# Designing a minibinder against ribonuclease VapC

The target is ribonuclease VapC from Hyphomicrobiales, possibly a single domain of the protein.

Target sequence: MAYLLDVSVVIALIDRTHIGHDAANLWFADARPRGWATCPIVENGVVRIMSQSSYPNAQASPAVVAAALQQLCRLPAHEFWPDGLSLTSSTLFDLQALSSAHHVTDMYLLGLAAAHDGKLATFDRRLRTEAVQNGPQHIEIIA

Starting binder, 81 residues: SDAEEAFSPANLAKAARLAKRFLKELGLPKVTEEQKRRIVEIVERKGGKFAKNPGKLRLYVLAYADDPDKFEAAVRELNRQ

Backbone model:
């Protein structure tokens, strides 16, 4: 059983200035040996967000952020998971339960974790799981 | 000026101590002791802007500890900004 890390968890791992840095790294030290994953949406999101000029913490160029992410992904037990689900055609998703534009990506990532028999690791205690089949079984909240 | 402050001996020494700490904390198994020494030497010469931004230093160390030539190039670019 492996953990798909959402964007904010990966950012917290690599950015010492992020409010969740200590919590993410403490959790990751315990969880990482069980297996952990990134996917294209998460990797692209990390590089884009941290490289924006408005990013308030350890901002850097896309090249620096991508290089830092690359080194993180070389730690043991990492898997890369392609975005191999369709939000609109996979039976894992209940489209009528999609109620907020802000949560669409989170629900997709939860579905991807479910498809891999894993869990989405997130800080978001309010993450809605109704749109994903067996959603509550596939979420890991980092405290 | 901010550029003069960034290259003060105190700021360079602080940045170098931080770089040594982050190299230990990150536990990068494929980074050799020679690479670590070169990273610290680059910070001792050019890393003063990191003294007040430890998060940025940690990110740069994570990104390039295994390639000190790329680390030096990235620091040079930072100093041009």
């Amino acid at each position: 059983m492996a953990y798909l890390l959402d964007v904010s968890v990966v950012i917290a791992l690599i950015d010492r200035t992020h409010i969740g840095h200590d919590a993410a790294n403490l959790w990751f030290a315990d969880a990482r040996p069980r297996g952990w994953a990134t996917c294209p949406i998460v990797e692209n999101g990390v590089v884009r967000i941290m490289s924006q000029s408005s990013y308030p913490n350890a901002q850097a160029s896309p090249a620096v952020v991508a290089a830092a992410l690359q080194q993180l992904c070389r730690l043991p037990a990492h898997e890369f998971w392609p975005d191999g689900l369709s939000l609109t055609s996979s039976t894992l998703f209940d489209l009528q339960a999609l109620s907020s534009a802000h949560h669409v990506t989170d629900m997709y990532l939860l579905g991807l974790a479910a498809a891999h028999d894993g869990k989405l690791a997130t800080f978001d205690r309010r993450l809605r799981t109704e749109a994903v089949q067996n959603g509550p079984q596939h979420i890991e909240i980092i405290a | 000026s901010d550029a003069e402050e960034a290259f003060s001996p105190a700021n360079l020494a602080k940045a170098a101590r931080l770089a040594k700490r982050f190299l230990k904390e990150l536990g990068l198994p494929k980074v050799t002791e020679e690479q670590k020494r070169r990273i610290v030497e680059i910070v001792e010469r050019k890393g003063g802007k990191f003294a007040k931004n430890p998060g940025k230093l940690r990110l740069y160390v994570l990104a390039y500890a295994d390639d000190p030539d790329k680390f030096e190039a990235a620091v040079r670019e930072l100093n041009r900004q």

The target's site combines a nonpolar helical patch (I14, M50, V64, A67, A68) with polar residues such as R16, Q71 and R74. All structures and outcomes here are computed, and none rests on binding measurements. Each trial makes replacements in the template, the best binder so far.

## Trial 1

Q: Binder K56 hydrogen-bonds to the target's Q59 backbone, while D66 hydrogen-bonds to target Q71 and salt-bridges R74. What follows from K to E at position 56 and D to E at position 66?

A: A large predicted loss. E66 keeps the salt bridge, but neither glutamate retains its predecessor's hydrogen bond, and nearby packing on target V64 and A68 loosens. Either replacement could be responsible.

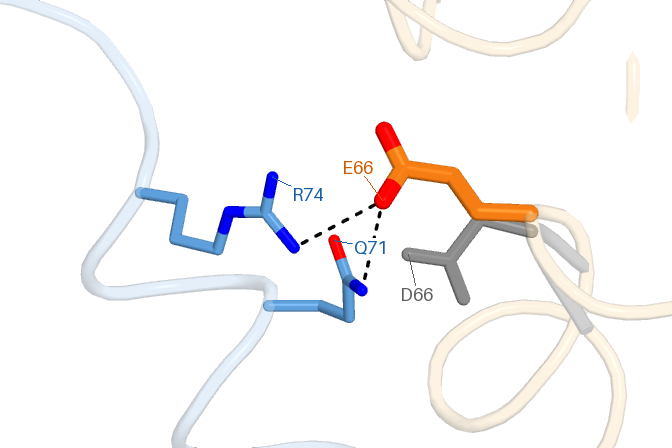
D to E at position 66 beside Q71 and R74, with the old side chain gray, the new one orange and target residues blue. Dashes in these pictures mark polar contacts in a single prediction; some don't hold up in repeat predictions, and the text doesn't count them.

## Trial 2

Q: Binder F7 has no steady target contact, and F22 rests against target R16. How do F to S at position 7 and F to Y at position 22 fare?

A: Predicted binding is improved, and this becomes the template. Y22 keeps the packing and adds a hydrogen bond to R16, while S7 makes no lasting contact. The new hydroxyl is a plausible cause, though untested alone.

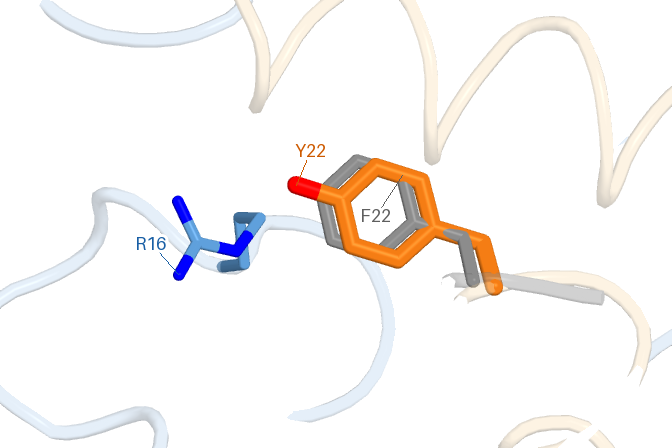
F to Y at position 22, with target R16.

## Trial 3

Q: Binder K56 bonds to the target's Q59 backbone, and A63 sits against target A67 and A68. What about K to T at position 56 with A to W at position 63?

A: Predicted binding is sharply reduced, and no reliable pose emerges. Tryptophan may be too bulky, or threonine too short to reach Q59.

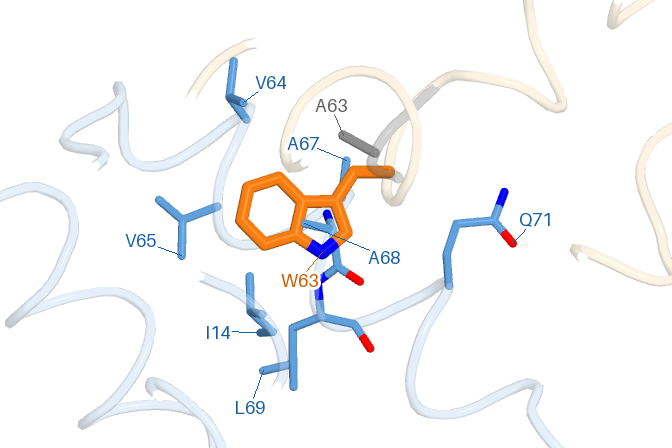
A to W at position 63, overlaid on the earlier pose, near target V64, A67 and A68.

## Trial 4

Q: Binder Y60 lies against target V64, near K56's bond to the Q59 backbone. What comes of K to E at position 56 and Y to F at position 60?

A: The predicted loss is large. F60 still meets V64, but E56 only grazes the target's loop, and hydrogen bonds to target R16 and L13 disappear despite a new salt bridge from binder E25 to R16. Glutamate cannot donate to a backbone carbonyl, which may contribute.

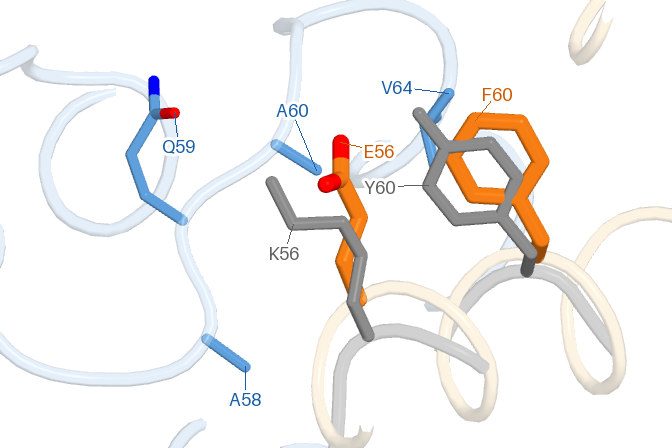
K to E at position 56 and Y to F at position 60, with target A58, Q59, A60 and V64.

## Trial 5

Q: Binder A63 nestles against target A67 and A68. What does A to W at position 63 do alone?

A: It greatly reduces predicted binding and leaves the placement uncertain. The helices probably approach too closely here to admit a large ring, which could by itself explain trial 3.

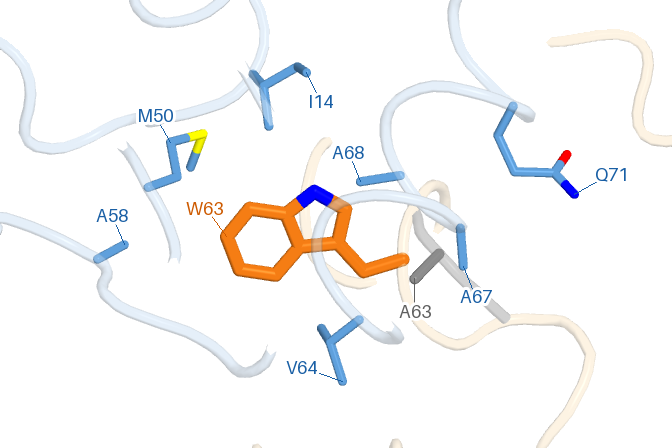
A to W at position 63, near target V64, A67, A68 and Q71.

## Trial 6

Q: Binder R58 hydrogen-bonds to the target's L13 and I14 backbone and leans on R16; A63 meets target A67 and A68. How do R to H at position 58 and A to L at position 63 perform?

A: They bring a large predicted loss, with no dependable pose. Leucine may crowd the target's helix, but histidine's part cannot be separated.

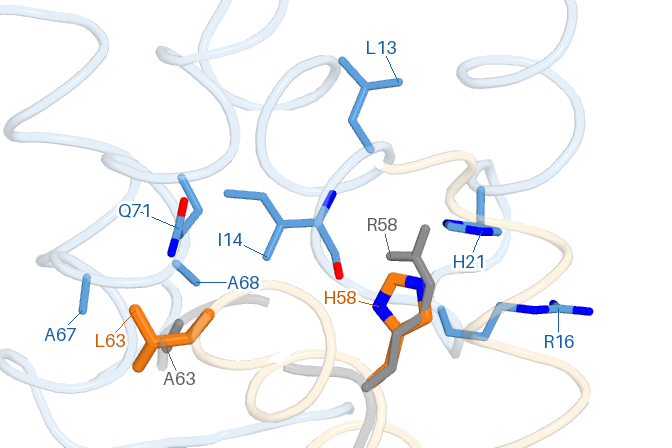
R to H at position 58 and A to L at position 63, with target I14, R16, A67 and A68.

## Trial 7

Q: Binder D66 engages target Q71 and R74. What is the effect of D to Q at position 66?

A: Predicted binding is reduced. Q66 only brushes those residues, and hydrogen bonds to target R16 and L13 also vanish. Losing the negative charge opposite R74 is a likely reason.

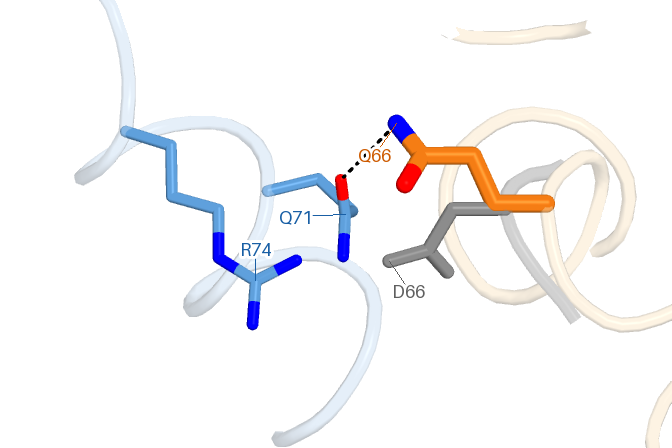
D to Q at position 66, with target Q71 and R74.

## Trial 8

Q: Binder Y60 packs against target V64. What does Y to F at position 60 do alone?

A: The result is a predicted loss, milder than in trial 4, suggesting that E56 added harm there. F60 still touches V64, so the contacts do not explain the decline.

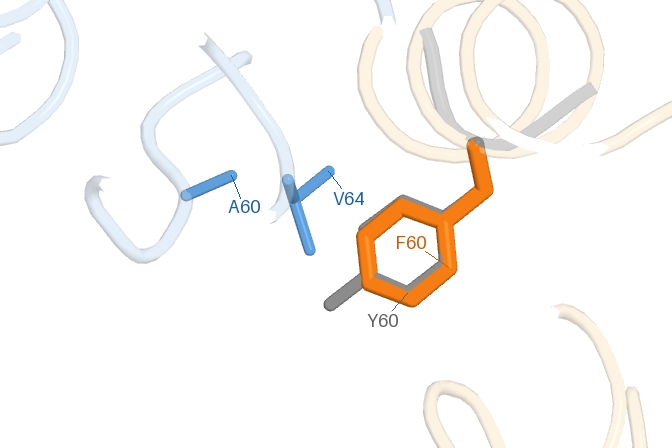
Y to F at position 60, with target A60 and V64.

## Trial 9

Q: Binder L59 contacts target M50, V64 and A68. What happens with L to K at position 59?

A: Predicted binding is greatly reduced, and the binder finds no convincing placement. Burying a charge in this nonpolar patch is probably costly.

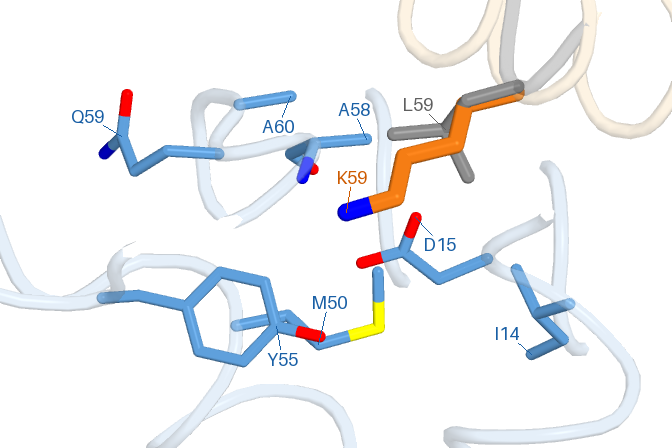
L to K at position 59, overlaid on the earlier pose, near target I14, M50 and A58.

## Trial 10

Q: Binder R58 meets target L13, I14 and R16, and A63 faces target A67 and A68. What follows from R to L at position 58 with A to W at position 63?

A: A large predicted loss, without a trustworthy pose. W63 does this alone, so little is learned about L58.

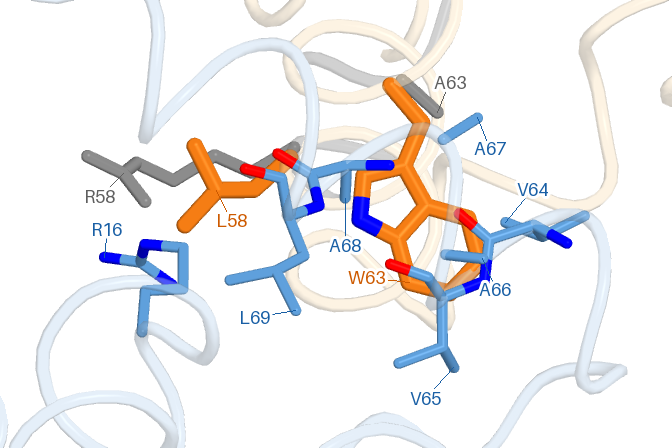
R to L at position 58 and A to W at position 63, overlaid on the earlier pose, with target R16, A67 and A68.

## Trial 11

Q: Binder R58 bonds to the target's L13 and I14 backbone and lies against R16. How does R to Y at position 58 fare?

A: It yields a predicted gain and becomes the template. Y58 packs against target I14, R16 and H21, and binder E25 salt-bridges R16 as Y22's hydrogen bond lapses. A neutral ring probably suits this arginine-bearing surface better than another positive charge.

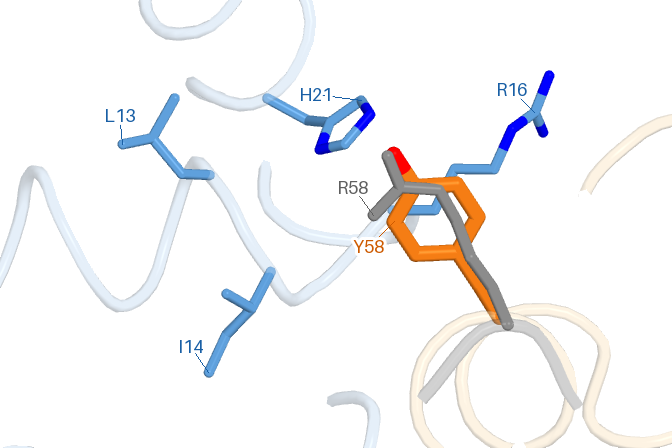
R to Y at position 58, with target L13, I14, R16 and H21.

## Trial 12

Q: Binder L59 fits against target I14, M50, V64 and A68. What about L to F at position 59?

A: Predicted binding is steeply reduced. F59 still reaches I14, M50 and A68, but trades V64 for target A60. The rigid ring may fit poorly despite being nonpolar.

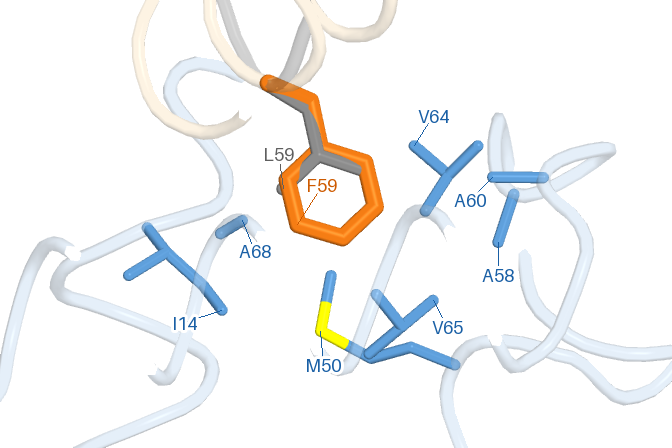
L to F at position 59, with target I14, M50, A60, V64 and A68.

## Trial 13

Q: Binder K30, in a loop, sits near the like-charged target R74; K36 has no steady contact. What comes of K to W at position 30 and K to A at position 36?

A: Predicted binding is improved, and both replacements join the template. W30 hydrogen-bonds to target Q71 and lies across Q71, R74 and L75, while A36 makes no lasting contact. Exchanging repulsion for packing probably helps, although neither replacement is tested separately.

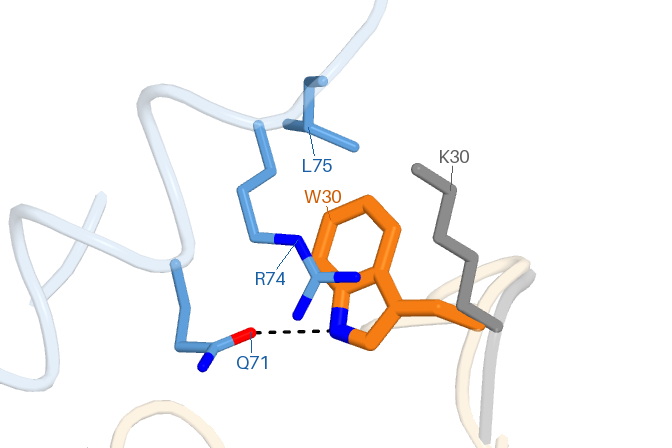
K to W at position 30, with target Q71, R74 and L75.

## Trial 14

Q: Binder K56 bonds to the target's Q59 backbone, and L59 covers target I14, M50, V64 and A68. How do K to Q at position 56 and L to M at position 59 perform?

A: Predicted binding is essentially unchanged, so the template stays. Q56 preserves the bond, M59 meets target M50, A58, V65 and A68, and binder N53 bonds to the target's N57 backbone. A long donor and a flexible nonpolar chain seem adequate substitutes.

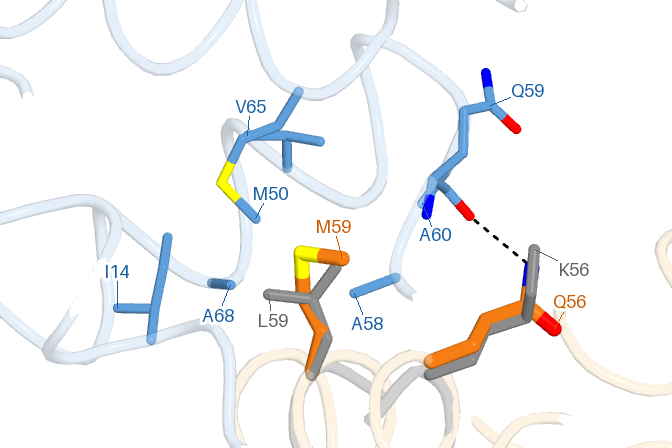
K to Q at position 56 and L to M at position 59, with target M50, Q59, V65 and A68.

## Trial 15

Q: Binder R21 lies near the like-charged target R16, which E25 salt-bridges. What follows from R to K at position 21 and E to L at position 25?

A: Predicted binding holds about level, and neither is kept. K21 retains the positive charge and L25 hardly reaches R16, suggesting that the salt bridge contributes little.

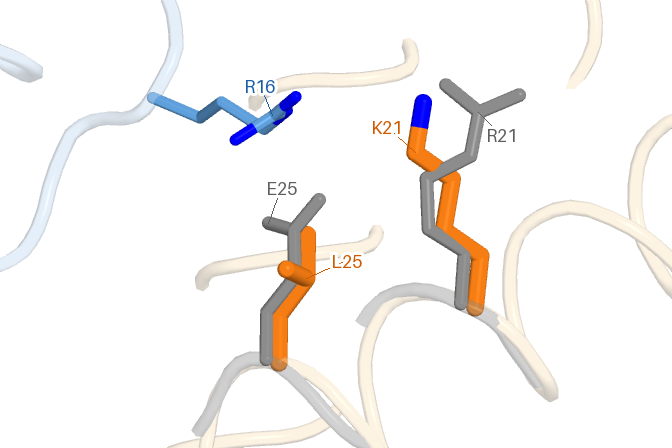
R to K at position 21 and E to L at position 25, with target R16.

## Trial 16

Q: Binder R21 neighbours target R16, and P54 has no steady contact. What about R to Q at position 21 with P to A at position 54?

A: There is no clear predicted gain or loss, and the template stands. Q21 only skims R16, and A54 makes no lasting contact. The repulsion removed was perhaps weak.

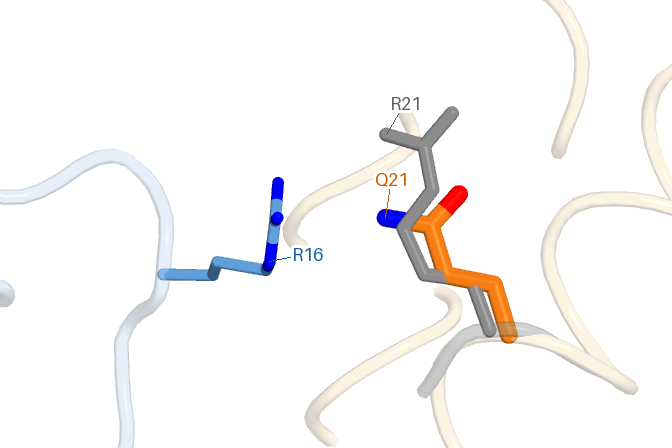
R to Q at position 21, with target R16.

## What this target wants

The best design comes from trial 13 and carries S7, Y22, W30, A36 and Y58. Its predicted binding is greatly improved over the start, with a confidently modelled interface.

Final sequence: SDAEEASSPANLAKAARLAKRYLKELGLPWVTEEQARRIVEIVERKGGKFAKNPGKLYLYVLAYADDPDKFEAAVRELNRQ

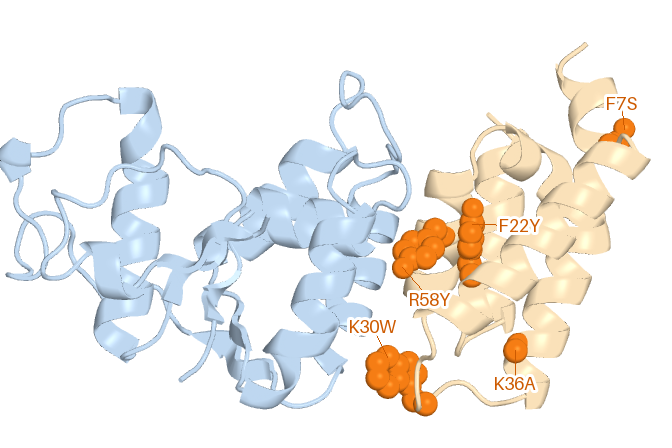
The final complex, with the target pale blue, the binder pale orange and side chains differing from the start as orange spheres.

The binder's fourth helix carries most of the interface. The predictions favor leucine or possibly methionine at 59, small alanine at 63 and tyrosine at 60, with L62 and Y64, never varied, completing the packing. They also favor a long hydrogen-bond donor at 56 and aspartate at 66, opposite target R74.

Beside the target's arginines, the predictions favor aromatic rings: tyrosine at binder position 58 and, less certainly, tyrosine at 22 and tryptophan at 30. Positions 21 and 25 appear tolerant. They argue against bulk at 63, lysine or phenylalanine at 59, phenylalanine at 60, glutamine at 66 and probably glutamate at 56.